Reshaping a Helical Minibinder Against a CheW-like Domain

The surface that the binder covers on its target, a bacterial CheW-like domain-containing protein, is made largely of loops. Prolines, leucines and a phenylalanine form a nonpolar patch, bordered by polar side chains and accessible backbone. The binder, 83 residues long, lays two helices across it. All structures and binding effects described here are computed, and none is measured.

Target sequence: MAQFHQFCTFFLDHFFLGLEVENVQEVIRYQSITRVPLAPPAVRGLINLRSQIVPAVDLRQFLELDQNVTKIPVETELDEDSEHLPLNVVVRTADEVISLLVDDVGEVLEISDNCFEKSPETLTGNARQLIRGAYKLTDQLLLILDTDKVVELTIFKPTLRN

Starting binder sequence: HLTVFEEFKLLIEELRDEFQEMVDDPGRYSKREQLALIAAADLMKAQVRRMLLRKGELTKDEAEYLHNELDALADEIIARVRQ

Here is the predicted structure of the unmutated complex.
Amino acid sequence: MAQFHQFCTFFLDHFFLGLEVENVQEVIRYQSITRVPLAPPAVRGLINLRSQIVPAVDLRQFLELDQNVTKIPVETELDEDSEHLPLNVVVRTADEVISLLVDDVGEVLEISDNCFEKSPETLTGNARQLIRGAYKLTDQLLLILDTDKVVELTIFKPTLRN
Amino acid sequence: HLTVFEEFKLLIEELRDEFQEMVDDPGRYSKREQLALIAAADLMKAQVRRMLLRKGELTKDEAEYLHNELDALADEIIARVRQ
């Protein structure tokens, strides 16, 4: 009997990404982001989620094949069209909660293990380490994030001399 | 080349330097930024605990030392913010 997995899907730039539904606590719209000193490059700041402080993680520069880094606006107060603000995919692991900043969300997909393939050859560097593998769908490739590797990006590192 | 313990010790020094800058020039820091220093310390404490539990990259004594240093620093910042 084939084993099926359910994935919450979402979009970041031209990437179609997924996480197991079990790791997704909720999806919420724009939240004010507070900058945090010494934060790792992937962490844009903190979001207050019902009295829980969670890091807001921007994977854009870590998934790109080149250095076209898009900047996600930091908003403390919203006066404009909210369609242009990032959404938050709140990810829960055994002992960590983080927010992934994404452009939009897709449908929850149920996919057979038989369709799973290891990371595409076009991924290099950090992107290759963040992607557990892929599902080849009819018209697009669904890249599955490695939740543990994404959480590793939130770990503070000291500033070292260059 | 740095151990996890050495990395966190440097982080605590860096956070203390940020706090000292806040003390030296308080007009440059919003209330939200002052509170963010406390949040940074709290996140680092959570990460110390994870490093102790996850792979044993910290010993129990090392994790306790780091945790206590971060607690002490957070307390100093809280006291300053509450003035």

The binder's first helix runs along target Leu38 and the loop from Phe156 to Thr159. Its second helix reaches from target Thr34 and Pro37, past Phe156, to Ile155 and Glu96. Each mutant is made from, and compared with, the working design, meaning the best design so far.

The first mutant puts leucine in place of Ala36 and alanine in place of Met44, and is expected to hurt binding badly. Binder Ala36 only grazes the target loop from Thr34 to Pro37, while Met44 rests against target Phe156. The mutant cannot be placed reliably on the target. Leucine may crowd the loop, and alanine may leave the aromatic ring uncovered.

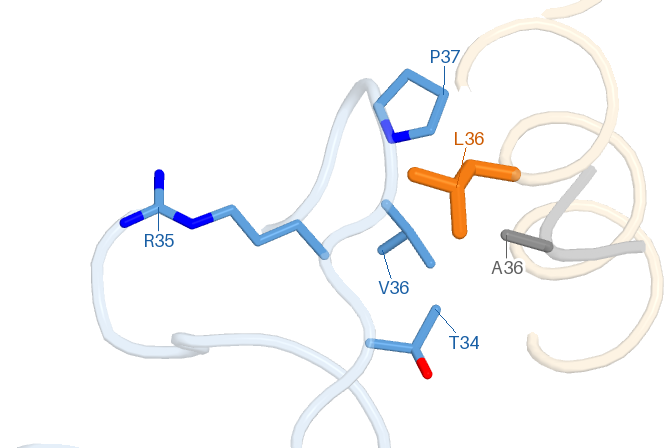
Leucine in place of binder Ala36 near target Thr34, Arg35, Val36 and Pro37, with the old side chain gray, the new one orange and target residues blue. Dashes in these pictures mark polar contacts in a single prediction; some don't hold up in repeat predictions, and the text doesn't count them.

Proline in place of Leu2, again with leucine in place of Ala36, is expected to hurt, though less severely. Binder Leu2 sits in a loop and just brushes target Leu160. Once more no dependable pose emerges. The shared edit suggests that position 36 has little room, although neither mutant isolates it.

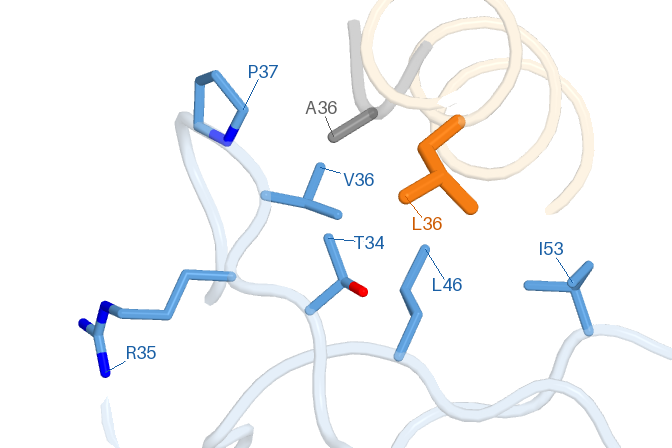
Leucine in place of binder Ala36, with target Thr34 to Pro37, Leu46 and Ile53.

With glycine in place of Ala36 and asparagine in place of Leu37, the edits are expected to hurt greatly. Binder Leu37 lies against target Pro37 in the working design, but the mutant's position is uncertain. Asparagine is a poor partner for a nonpolar ring, and both new residues favor a helix less than those they replace.

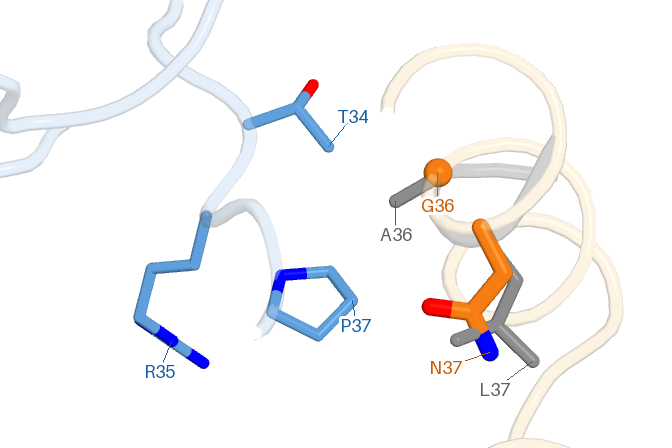
Glycine and asparagine at binder positions 36 and 37, overlaid on the earlier pose beside target Thr34, Arg35 and Pro37.

Glutamine in place of Glu14 and methionine in place of Leu37 are together expected to help. Binder Gln14 retains the packing against target Leu38, Pro158 and Thr159 and the hydrogen bond to the Thr159 backbone, though the bond to that threonine's side chain goes. Met37 still covers target Pro37, and binder Glu18 now reaches target Leu38. A neutral amide may be easier to bury than a carboxylate, but the credit cannot be divided. This mutant becomes the working design.

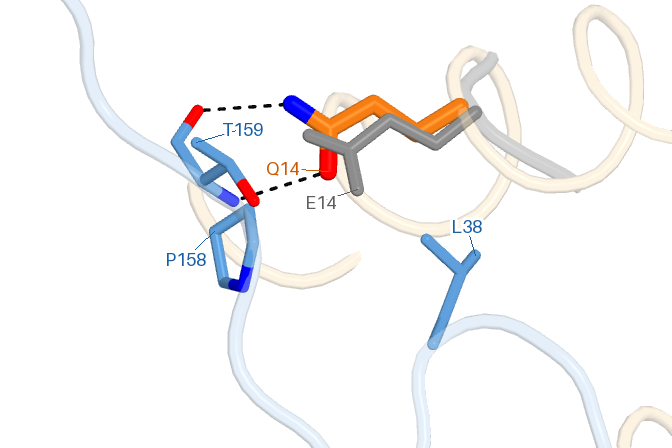
Glutamine in place of binder Glu14, with target Leu38, Pro158 and Thr159.

Tyrosine in place of Met51, on the second helix, is expected to help as well. Methionine meets target Ile155, whereas tyrosine spans both Ile155 and Val151. The broad ring probably covers these branched, nonpolar side chains more fully, outweighing the loss of binder Glu18's contact with target Leu38. The gain belongs to this single edit, and Tyr51 joins the working design.

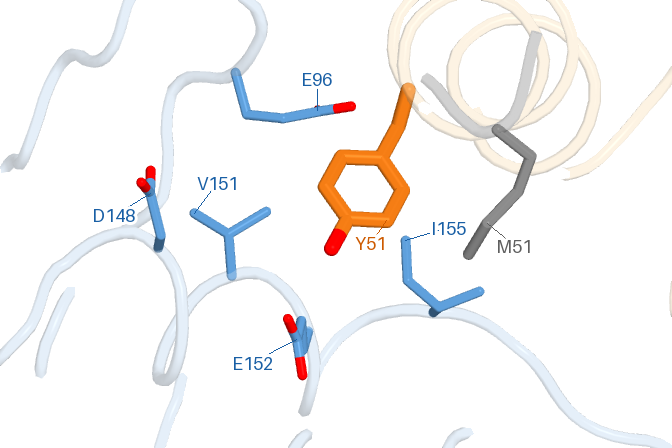
Tyrosine in place of binder Met51, with the old binder overlaid on the new pose near target Glu96, Asp148, Val151, Glu152 and Ile155.

The next mutant, with tryptophan in place of Phe8 and valine in place of Gln14, is expected to hurt. The larger ring at binder position 8 turns a glancing contact with target Phe156 into real packing. Valine, however, keeps only target Leu38, giving up Pro158, Thr159 and the backbone hydrogen bond, and binder Leu10 also leaves Pro158. A short side chain with no polar tip seems unable to hold this loop.

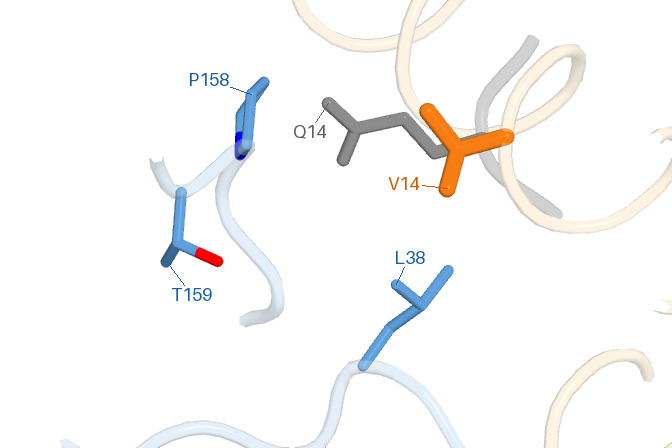
Valine in place of binder Gln14, with target Leu38, Pro158 and Thr159.

Lysine in place of Arg32, paired with phenylalanine in place of Leu43, is also expected to hurt. Binder Arg32 hydrogen-bonds to target Thr34, while lysine finds no lasting partner despite its similar charge. Phe43 adds target Leu46 and Pro55 to the existing Phe156 contact, and binder Arg50 gains packing against target Glu96. The lost hydrogen bond may outweigh these additions, or the ring may fit awkwardly.

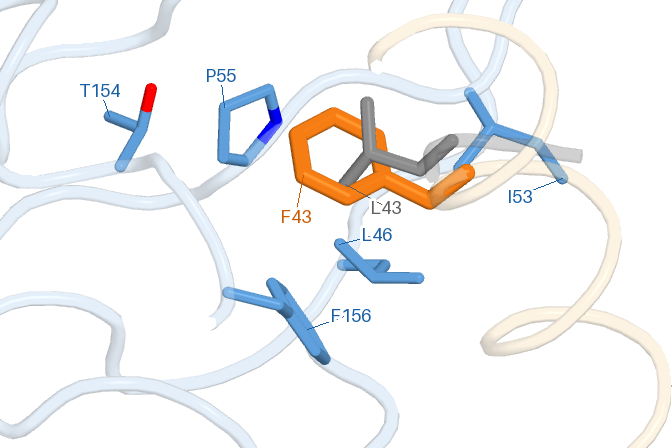
Phenylalanine in place of binder Leu43, among target Leu46, Ile53, Pro55, Thr154 and Phe156.

When methionine goes in place of Arg32 and aspartate in place of Leu43, the change is expected to hurt severely. No convincing pose is found. Methionine cannot donate arginine's hydrogen bond to target Thr34, and aspartate brings a charge to the nonpolar site beside target Phe156, where shedding its water would probably be costly.

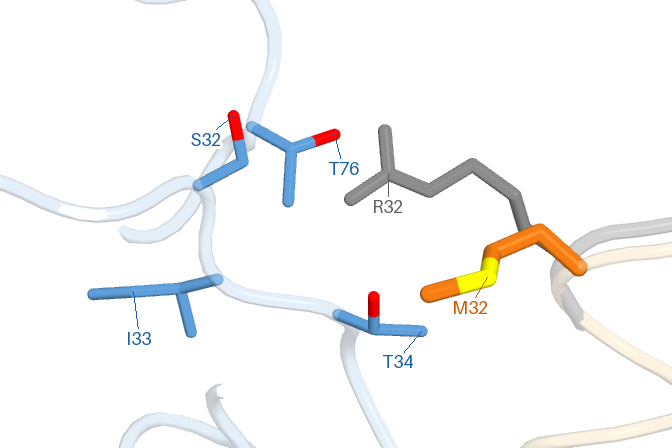
Methionine in place of binder Arg32, overlaid on the earlier pose near target Ser32, Ile33, Thr34 and Thr76.

On the first helix, leucine in place of Glu7 and phenylalanine in place of Leu15 are expected to hurt a great deal. In the working design, binder Glu7 lies against target Pro158 and Leu15 against target Leu38. The mutant's arrangement is unresolved. Leucine gives up a negative charge near target Lys157, and the rigid phenylalanine may be too large for its site.

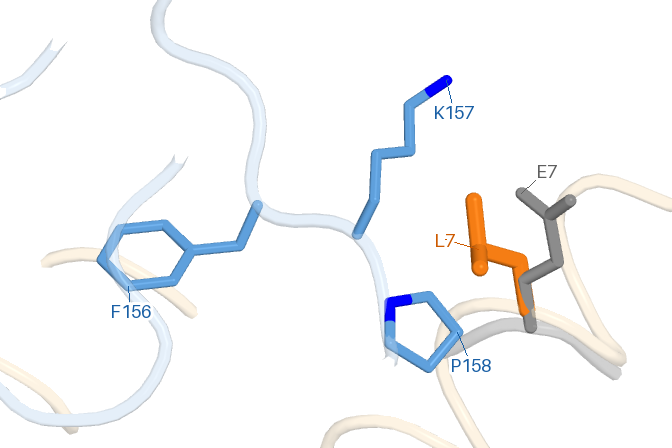
Leucine in place of binder Glu7, overlaid on the earlier pose beside target Phe156, Lys157 and Pro158.

A mutant carrying glycine in place of Ala39 and isoleucine in place of Leu43 is expected to help. Binder position 39 stays at the fringe of target Leu46 and Ile53, but position 43 trades Phe156 for the strand residues Leu46, Val54 and Pro55. Elsewhere, binder Met22 meets target Pro37, binder Arg50 adds a salt bridge to target Glu152, and binder Ala36 moves from target Val36 to Thr34, while Gln14 loses target Leu38. These scattered changes suggest that the two edits let the helices settle differently. Both enter the working design.

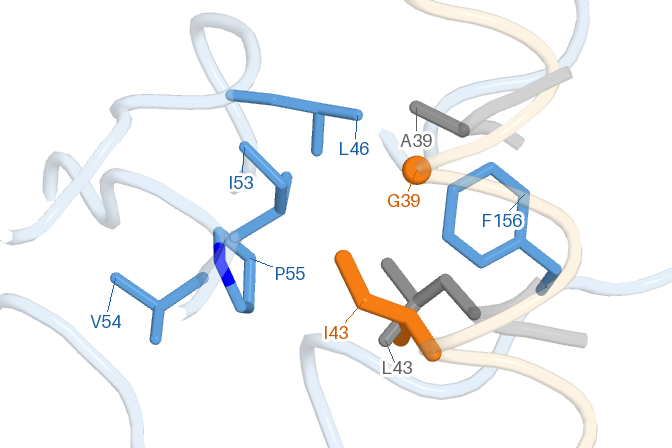
Isoleucine and glycine at binder positions 43 and 39, with target Leu46, Ile53, Val54, Pro55 and Phe156.

Placing glutamine at both Phe8 and Leu10 is expected to hurt. Binder Phe8 has no steady target contact at this stage and Gln8 only skims target Phe156, while Gln10 meets target Pro158 as leucine does. The losses lie elsewhere: binder Glu7's salt bridge with target Lys157, Met22's contact with target Pro37, and Tyr51's with target Ile155. The local contacts do not explain this, though the nonpolar residues may help position the first helix.

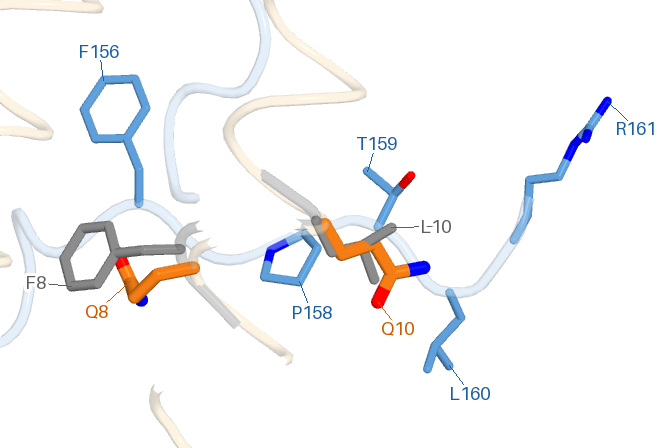
Glutamines in place of binder Leu10 and Phe8, with target Phe156, Pro158, Thr159, Leu160 and Arg161.

Tyrosine in place of Leu10, with asparagine in place of Gly39, is expected to hurt markedly. Binder Tyr10 keeps target Pro158, and Asn39 presses against target Leu46. Binder Gln14 and Met44 pick up target Leu38, and Ala40 picks up target Pro37. However, binder Met22, Ala36 and Ile43 lose target Pro37, Thr34 and Pro55, respectively. Added bulk at position 39 may displace the second helix, so new contacts need not mean a better fit.

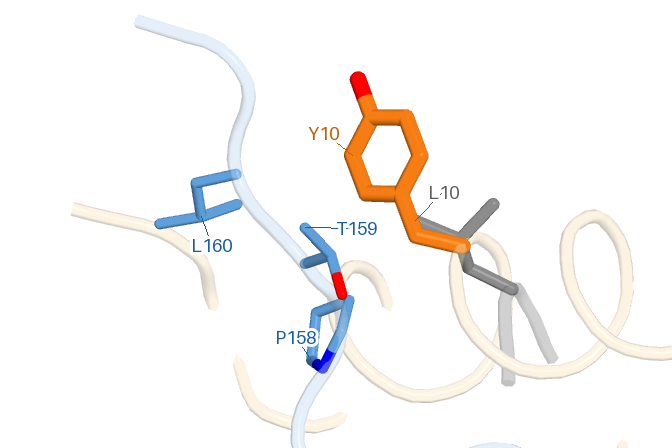
Tyrosine in place of binder Leu10, with target Pro158, Thr159 and Leu160.

Another mutant has lysine in place of Gln14 and tyrosine in place of Met44, and is expected to hurt heavily. It has no reliable pose. Lysine introduces a positive charge where binder Gln14 meets target Pro158 and the Thr159 backbone. Tyrosine may clash with target Phe156, around which the flexible methionine can bend. Either edit could be responsible.

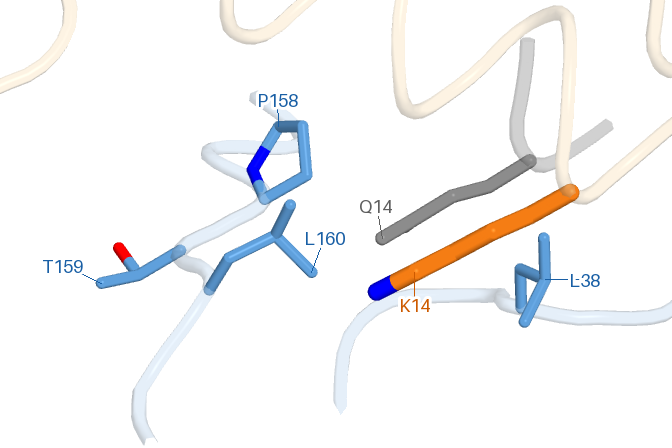
Lysine in place of binder Gln14, with target Leu38, Pro158, Thr159 and Leu160.

Asparagine in place of Leu11 and lysine in place of Arg50 are likewise expected to hurt badly. Binder Leu11 nestles among target Leu38, Phe156 and Pro158, and Arg50 forms salt bridges with target Glu96 and Glu152. The mutant's placement is doubtful. Asparagine probably suits the nonpolar cluster poorly, and lysine lacks the wide, forked tip with which arginine can engage both acids.

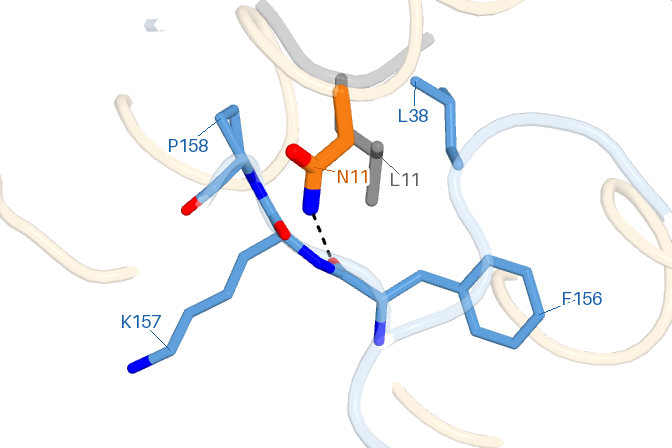
Asparagine in place of binder Leu11, with target Leu38, Phe156, Lys157 and Pro158.

By itself, tyrosine in place of Gln47 is expected to hurt severely. Binder Gln47 hydrogen-bonds to the target backbone at Thr154 and Phe156 while lying against Ile155, and without it no trustworthy pose appears. An amide can both donate and accept hydrogen bonds in a tight space, a geometry that the bulky ring probably cannot reproduce. Tyrosine thus suits position 51 but not this site one helical turn away.

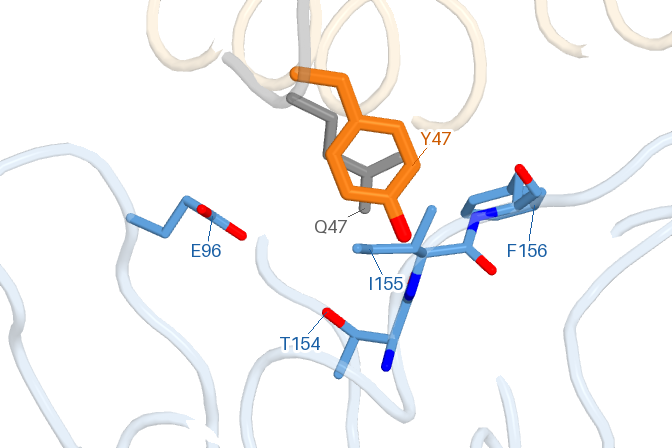
Tyrosine in place of binder Gln47, overlaid on the earlier pose near target Glu96, Thr154, Ile155 and Phe156.

Proline in place of Glu7, combined with glutamate in place of Arg49, is expected to hurt greatly. Binder position 7 loses its salt bridge with target Lys157 and its packing on Pro158, and position 49 loses a faint contact with target Asp95. The binder shifts, separating Met22 from target Pro37, Arg50 from target Glu152 and Tyr51 from target Ile155. Proline may distort the first helix, while the new glutamate may be repelled by Asp95.

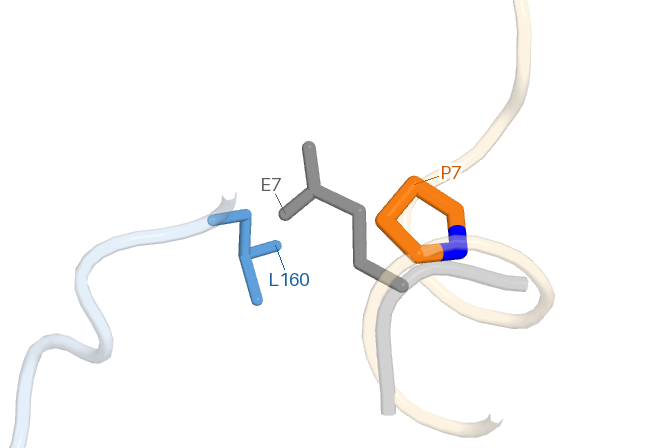
Proline in place of binder Glu7, with the old binder overlaid on the new pose near target Leu160.

The best design overall carries Gln14, Met37, Gly39, Ile43 and Tyr51. It is predicted to bind far better than the starting design, and its interface is modelled with confidence.

Final binder sequence: HLTVFEEFKLLIEQLRDEFQEMVDDPGRYSKREQLAMIGAADIMKAQVRRYLLRKGELTKDEAEYLHNELDALADEIIARVRQ

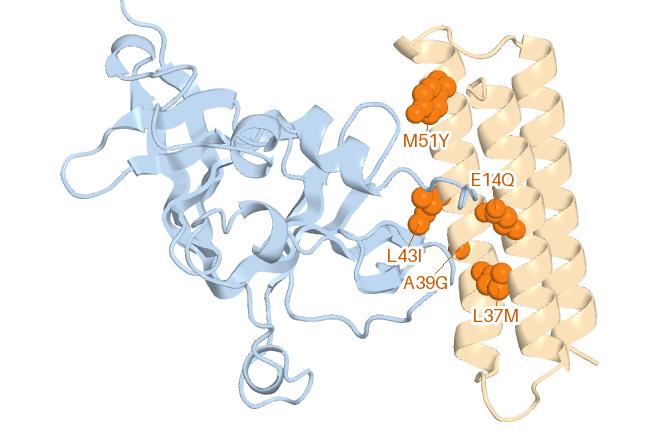
The whole final complex, with the target pale blue, the binder pale orange and the side chains that differ from the start as orange spheres.

For this target, the predictions favor a nonpolar center held by well-placed polar groups. Binder Leu10, Leu11, Leu15 and Met44 cover the patch formed by target Leu38, Phe156 and Pro158, while Met22 and Met37 cover target Pro37. A branched, nonpolar residue at binder position 43 suits target Leu46, Val54 and Pro55, and an aromatic ring at position 51 suits target Ile155. Glutamines at binder positions 14 and 47 bond to the target backbone. Around the rim, binder Glu7 pairs with target Lys157, Arg32 with target Thr34, Arg50 with target Glu96 and Glu152, and Arg54 with target Asp95.

The predictions argue against bulk at binder positions 36 and 39, polar or charged side chains at 11, 37 and 43, proline at 7, and lysine as a substitute for the interface arginines. Most of these warnings come from paired edits and remain inferences. The firmest lessons, each from a single edit, are to prefer tyrosine to methionine at position 51 and to keep glutamine over tyrosine at position 47.